# Mutating a minibinder against an S4 RNA-binding domain

The surface covered by the binder consisted of a short helical stretch of the target and the loops beside it, where arginines lay among leucines and valines. The target was an RNA-binding S4 domain-containing protein from Terrabacteria group bacterium ANGP1, and the binder was a helical minibinder of 83 residues. All structures and binding effects described here were computed, and none was measured.

Target sequence: MRLDKFLQLSRLVRRRTLANRLCQAGRVTLNGRPADPAAAVHPGDIVAVSLVTRRLRARVRSIPTGRAGQEDCVDVLEDRAPE

Starting binder sequence: SMSLLERLQEEARAAFLMHLVILTATIETGPKEKVAEVAAFHLSKMRELIAAMERLGADPKKIRKAKKMYRDLKREAEEVIAQ

In silico complex, binder last:
């Protein structure tokens, strides 16, 4: 599954447009490296998102199969406000 | 290692992408009054940064992509403000 779609469906990012733009701005890492919006996501991957107001790290548990958001497809490892 | 010219190109691109992310997040999460307040500033900065990348001789493919991102974001902001 594409990284930008995964970010939306996992509810790590609310809208796919923002997820795509975050990837392009280098604000999303996949296994510690900045990743393109089209990068493939698999179970066990570590996804990190650096928003202006929030920093998230999560491990991929499963790939969503529906069109609705599925928060249980990730294990949240870190969810902090910026300093 | 990057040359000075390449560093200046990447700094302009990074600043462009930051304005893109900020305005996109404002459109998706903020009230339309906030979008109306800040959109012209961020869009103006993005135009200036595209021009800077052109003067610095950045990769034409990157310039074309930045111009498309700018136009799409401008349209999105105008649609929100008009609602």
């Amino acid at each position: 599954m594409r990284l930008d779609k995964f970010l939306q469906l996992s509810r790590l990012v609310r809208r796919r447009t923002l997820a795509n733009r975050l990837c392009q701005a280098g604000r999303v890492t996949l296994n510690g490296r900045p990743a393109d919006p089209a990068a493939a996501v698999h179970p066990g991957d570590i996804v990190a998102v650096s928003l202006v107001t929030r920093r998230l790290r999560a491990r991929v548990r499963s790939i969503p199969t529906g069109r609705a958001g599925q928060e249980d497809c990730v294990d949240v490892l870190e969810d902090r406000a910026p300093e | 290692s990057m040359s000075l010219l390449e560093r200046l190109q990447e700094e302009a691109r990074a600043a462009f992408l930051m304005h893109l992310v900020i305005l996109t997040a404002t459109i998706e999460t903020g009230p339309k009054e906030k979008v109306a307040e800040v959109a012209a500033f961020h869009l103006s900065k993005m135009r200036e940064l595209i021009a800077a990348m052109e003067r610095l001789g950045a990769d034409p493919k990157k310039i074309r992509k930045a111009k498309k991102m700018y136009r799409d974001l401008k349209r999105e902001a105008e649609e929100v403000i008009a609602q």

Each variant added one mutation to the running best, initially the starting design, and was compared with it. Mutations always refer to the binder.

## I22V

The I22V mutation left predicted binding essentially unchanged. It shortened a branched hydrophobic side chain in the binder's first helix by one carbon. The starting design had no reliably placed complex, so there were no earlier contacts for comparison, and the new valine only grazed target V52. The starting design remained the running best.

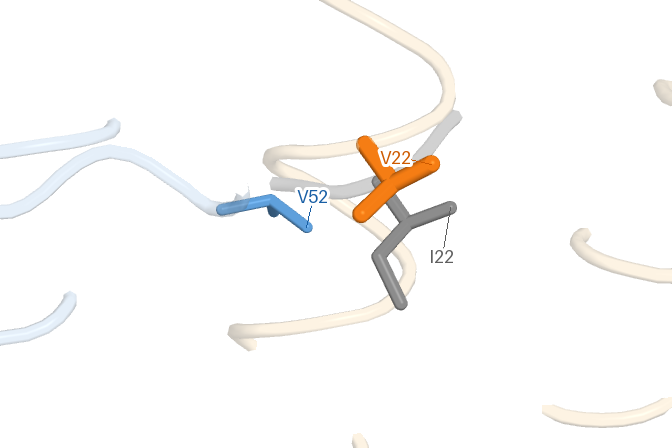
The I22V site beside target V52, with the old side chain in gray, the new one in orange and target residues in blue. Here and below, any dashes link polar atoms that lie close in one sampled model; the text goes by what most predictions agree on, which may be fewer bonds.

## A25V

Relative to the running best, A25V did essentially nothing to computed binding. Valine added hydrophobic bulk to the first helix, but the binder's position on the target was uncertain with either residue, so no contact could be assigned. The mutation was not kept.

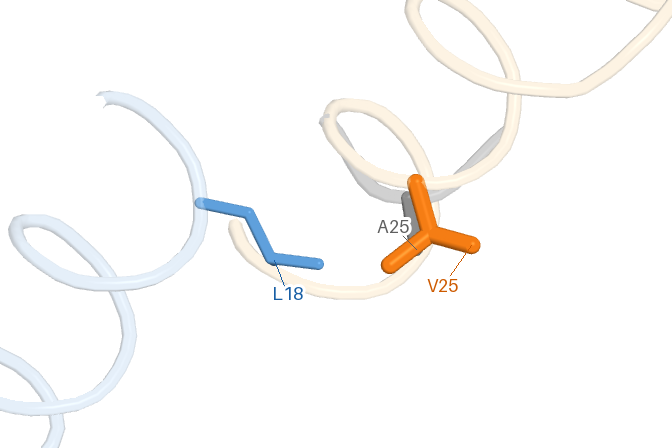
The binder's A25V site, shown with target L18.

## L17A

For the L17A variant, the interface was predicted to bind worse. The mutation cut a leucine in the first helix back to a methyl group. A loss of hydrophobic surface was a possible cause, but neither design docked reliably enough for contacts to show it.

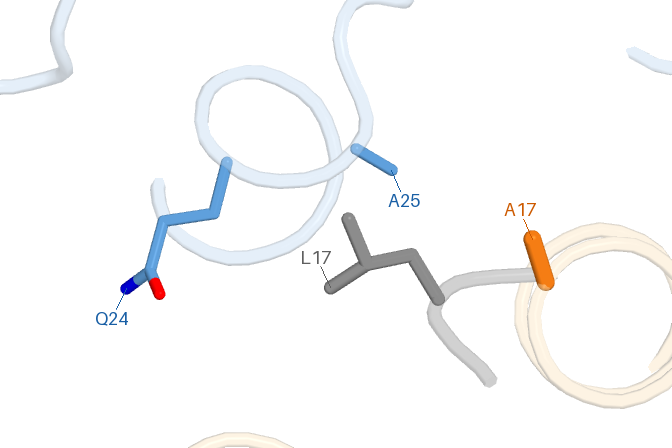
The L17A site, shown with target Q24 and A25.

## L17I

The computed outcome of L17I was a loss in engagement of the target. Isoleucine matches leucine in size but branches closer to the backbone, which suits a helix less well. Again no dependable complex emerged. Taken with L17A, the result suggested that leucine's shape mattered as well as its size, and L17 was retained.

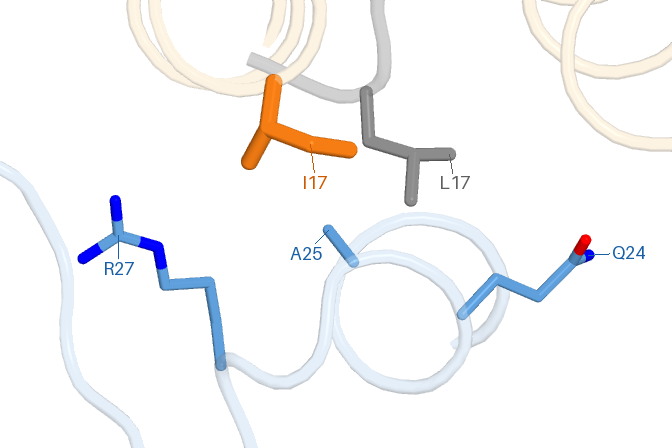
The L17I site, shown with target Q24, A25 and R27.

## L20H

L20H was expected to weaken binding. One turn farther along the first helix, it replaced an aliphatic side chain with a polar ring. Docking was uncertain before and after, leaving the loss unexplained by contacts, and the starting design still stood.

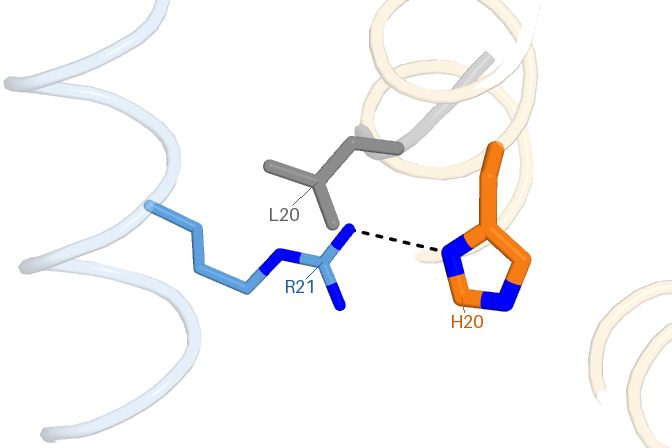
The L20H site, shown with target R21.

## T29Y

In mutant T29Y, predicted binding to the target was enhanced. With threonine at this position near the end of the first helix, the binder had lacked a well-defined placement. With tyrosine it acquired one, in which Y29 packed against target R14 and L18 and hydrogen-bonded to the R14 backbone.

Tyrosine combines a broad ring, able to lie against leucine and the aliphatic part of arginine, with a polar tip. That combination probably helped to anchor the helix. T29Y became the running best.

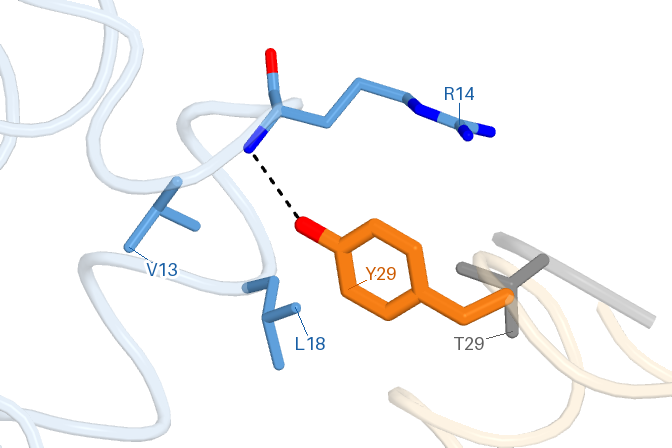
The T29Y site, shown with target V13, R14 and L18.

## Y29I

What Y29I did to modelled binding was reduce it. Tyrosine had packed against target R14 and L18 and bonded to the R14 backbone, whereas isoleucine made no persistent contact with the target. Hydrophobic character alone appeared insufficient, presumably because isoleucine, like the original threonine, lacked the reach of the ring. Y29 stayed.

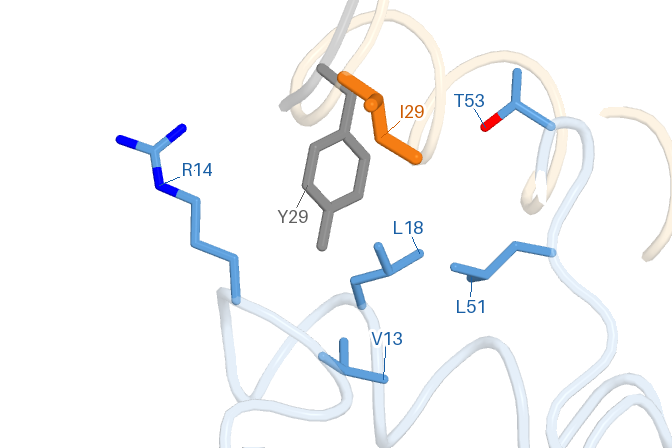
The Y29I site, shown with target V13, R14, L18, L51 and T53.

## E76R

For the E76R variant, the interface was predicted to bind far worse. E76, in the binder's third helix, had formed a salt bridge with target R21. With arginine in its place, the complex was no longer reliably defined. Charge reversal had probably turned an attraction into a repulsion, and the mutation was discarded.

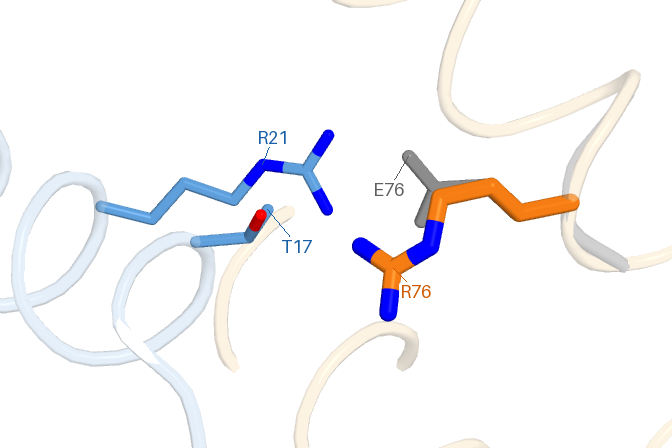
E76R laid onto the earlier design's pose, shown with target T17 and R21.

## E28R

The outcome of E28R was a large loss in computed engagement. E28, next to the tyrosine in the first helix, had formed a salt bridge with target R15, packed against target R15 and L18, and made a backbone hydrogen bond with target R14. The arginine variant had no dependable docking position. A positive charge was probably ill suited to a site beside these target arginines, and the glutamate was retained.

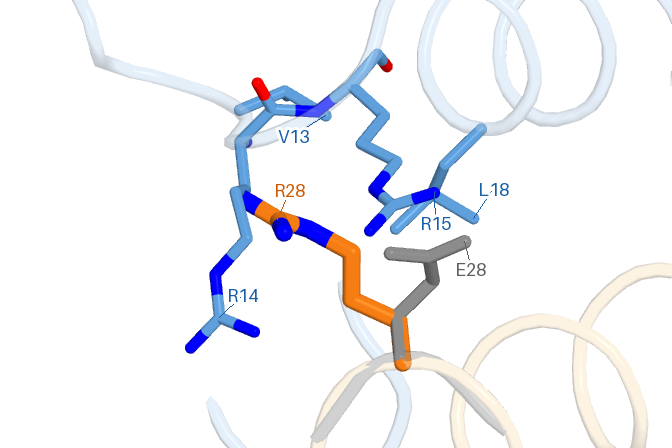
E28R laid onto the earlier design's pose, shown with target V13, R14, R15 and L18.

## E76K

E76K was expected to weaken binding severely. Like arginine, lysine could not replace the glutamate's salt bridge with target R21, and the binder's placement again became uncertain. Because differently shaped basic residues fared alike, charge was the likeliest cause. E76 stayed.

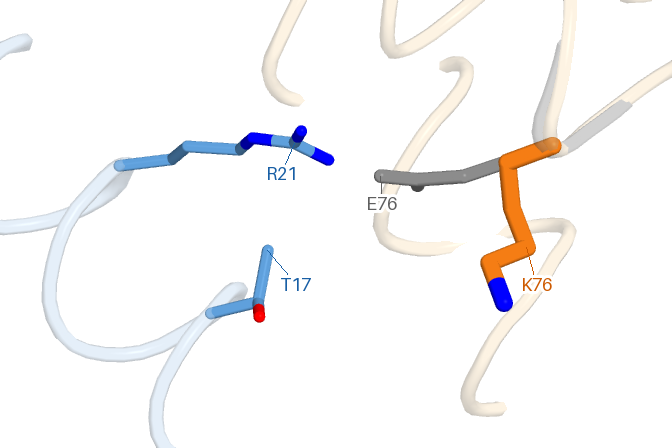
E76K laid onto the earlier design's pose, shown with target T17 and R21.

## L73F

In mutant L73F, predicted binding was greatly diminished. L73, in the third helix, had only brushed target R21, yet the phenylalanine variant could not be docked reliably. So slight a contact did not explain so large a loss. The rigid ring may have crowded the interface or disturbed the binder's own helix packing, and it was not kept.

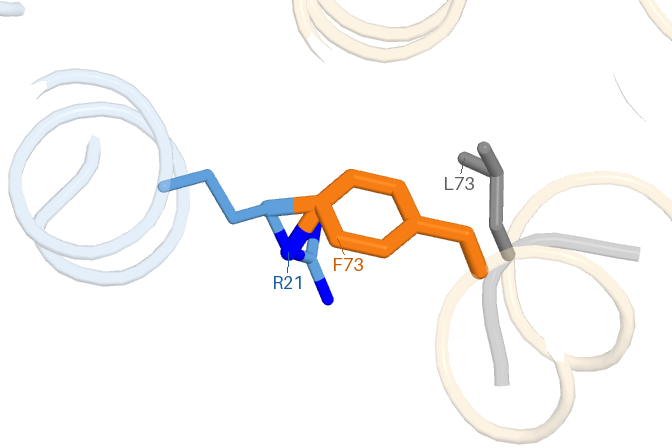
The L73F site, shown with target R21.

## K65F

Relative to the running best, K65F reduced computed binding. K65, in the third helix, had hydrogen-bonded to target Q24. Phenylalanine packed against the same glutamine but had no polar group to offer its amide. The packing was apparently a poor substitute for the lysine's interaction, so K65 was retained.

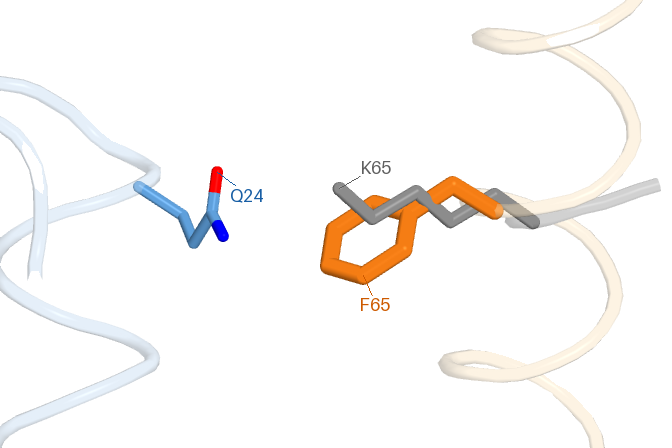
The K65F site, shown with target Q24.

## E28L

For the E28L variant, the interface was predicted to bind worse. Leucine removed the carboxylate that had paired with target R15, and with no reliable complex, the earlier contacts with target R14 and L18 could not be confirmed. The loss was smaller than with E28R, as would be expected if removing an attraction cost less than replacing it with a repulsion. T29Y remained the running best.

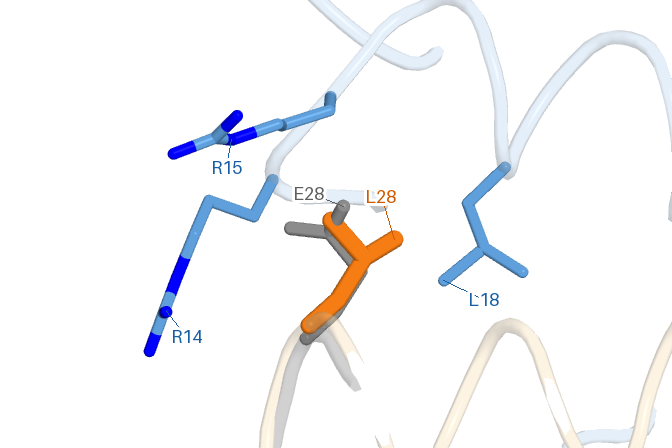
E28L laid onto the earlier design's pose, shown with target R14, R15 and L18.

## E28D

The outcome of E28D was a large improvement in predicted engagement. Aspartate preserved the glutamate's salt bridge with target R15, its packing against target R15 and L18, and the backbone hydrogen bond with target R14. The new contact appeared elsewhere, as binder E76 also formed a salt bridge with target R15.

The shorter acid may have held R15 where both binder helices could reach it. With the arginine and leucine variants, this suggested that position 28 needed a negative charge and that side-chain length tuned its effect. T29Y+E28D became the running best.

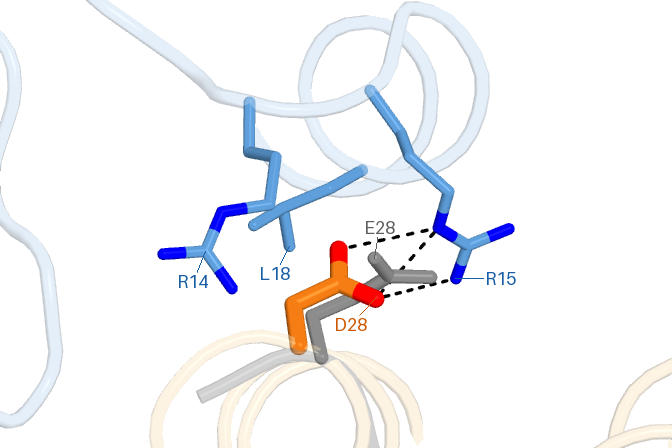
The E28D site, shown with target R14, R15 and L18.

## M69Q

M69Q was expected to leave binding about the same. In the third helix, methionine had made only glancing contact with target Q24, and glutamine formed a hydrogen bond with it. A new hydrogen bond need not bring a net gain, since both partners must give up bonds to water, and that may have been the case here. The mutation was not carried forward.

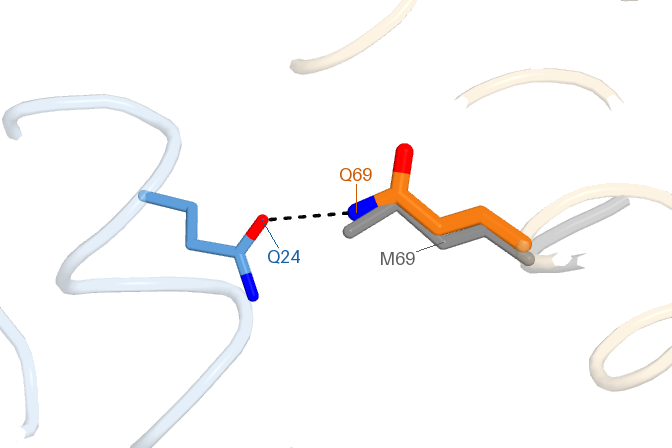
The M69Q site, shown with target Q24.

## Y29I in the D28 background

In mutant Y29I, now made alongside D28, predicted binding was greatly diminished. The tyrosine's packing against target R14 and L18 and its bond to the R14 backbone gave way to a marginal contact with R14. The effects also spread: binder D28 stopped packing against target L18, and binder E76 lost its salt bridge with target R15. The tyrosine therefore seemed to support the arrangement gained with E28D, which could explain why its removal cost more this time. Y29 was retained.

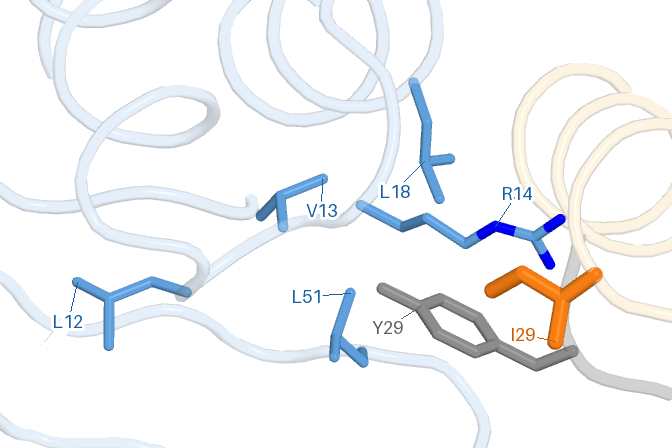
The Y29I site in the D28 background, shown with target L12, V13, R14, L18 and L51.

## L73M

What L73M did to modelled binding was essentially nothing. Methionine, like leucine, lay at the very edge of contact with target R21. Set against L73F, this suggested that the position tolerated an aliphatic side chain of similar size much better than a rigid aromatic ring. The running best was unchanged.

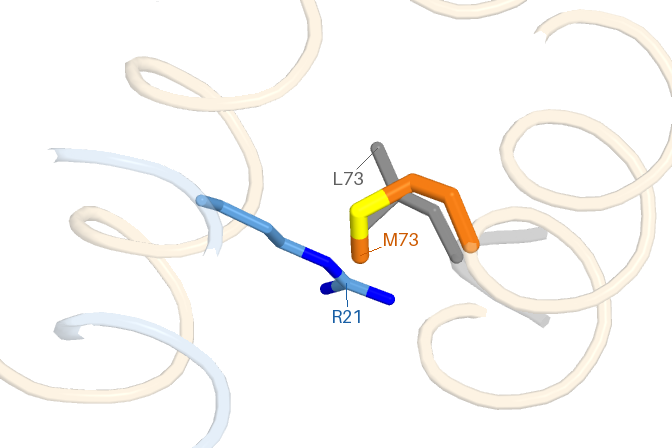
The L73M site, shown with target R21.

## A25E

For the A25E variant, the interface was predicted to bind better. Binder A25, in the first helix, had scarcely reached target L18 and V52. Glutamate packed against target L18, L51 and V52 and hydrogen-bonded to the V52 backbone.

No salt bridge was involved. The methylene groups probably supplied the packing while the carboxylate found a polar partner in the loop backbone. Valine had brought no gain here and could not have made such a side-chain bond, although it was tried before the binder had a settled placement. A25E was kept.

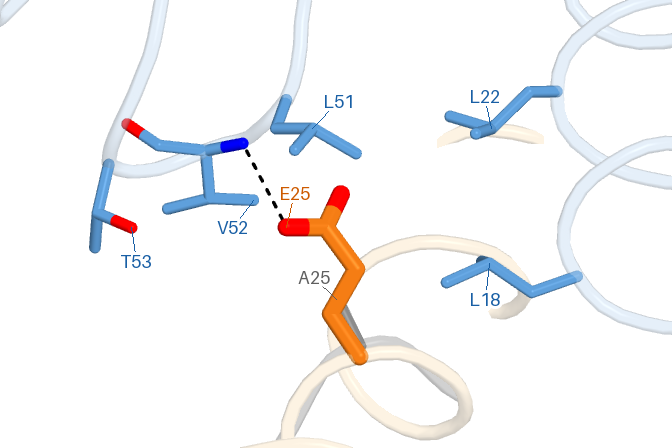
The binder's A25E site, shown with target L18, L22, L51, V52 and T53.

## What the target wants from a binder

The best design overall was T29Y+E28D+A25E. Its predicted binding was far better than that of the starting design, and its interface was modelled with confidence.

Final binder sequence: SMSLLERLQEEARAAFLMHLVILTETIDYGPKEKVAEVAAFHLSKMRELIAAMERLGADPKKIRKAKKMYRDLKREAEEVIAQ

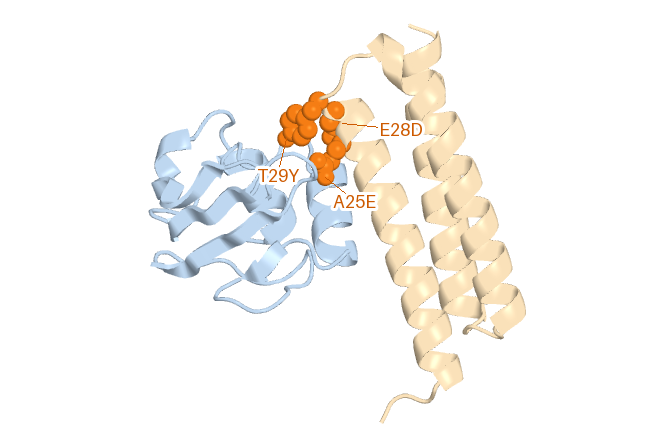
The whole final complex, with the target in pale blue, the binder in pale orange and the side chains that differ from the start as orange spheres.

The predictions favored a cluster at the end of the binder's first helix. Position 29 was best served by tyrosine, lying against target R14 and L18 and bonding to the R14 backbone. Position 28 called for an acid facing target R15, with aspartate preferred to glutamate. At position 25, glutamate had the length to pack against target L18, L51 and V52 and a polar tip for the V52 backbone.

The rest of that helix supplied mostly packing. Binder L17 lay against target A25, binder L20 against target R21, binder V21 against target R21 and L22, and binder I22 against target V52. Binder T24 packed against target L18 and R21 and hydrogen-bonded to R21. Leucine was preferred to the alternatives tried at 17 and 20, while V21 and T24 were never varied.

In the third helix, the predictions favored an acid at position 76, bridging target R15 and R21, and lysine at 65 for its hydrogen bond to target Q24. Positions 69 and 73 accepted glutamine and methionine, respectively, without gain.

The changes most strongly disfavored were a positive charge at 28 or 76, phenylalanine at 73, and loss of the tyrosine at 29 once D28 was present. Replacing the polar residues at 28 or 65 with hydrophobic ones also lowered predicted binding. Overall, the modelled surface favored acids set against its arginines, together with side chains that could both pack on its hydrophobic residues and hydrogen-bond to its loop backbone.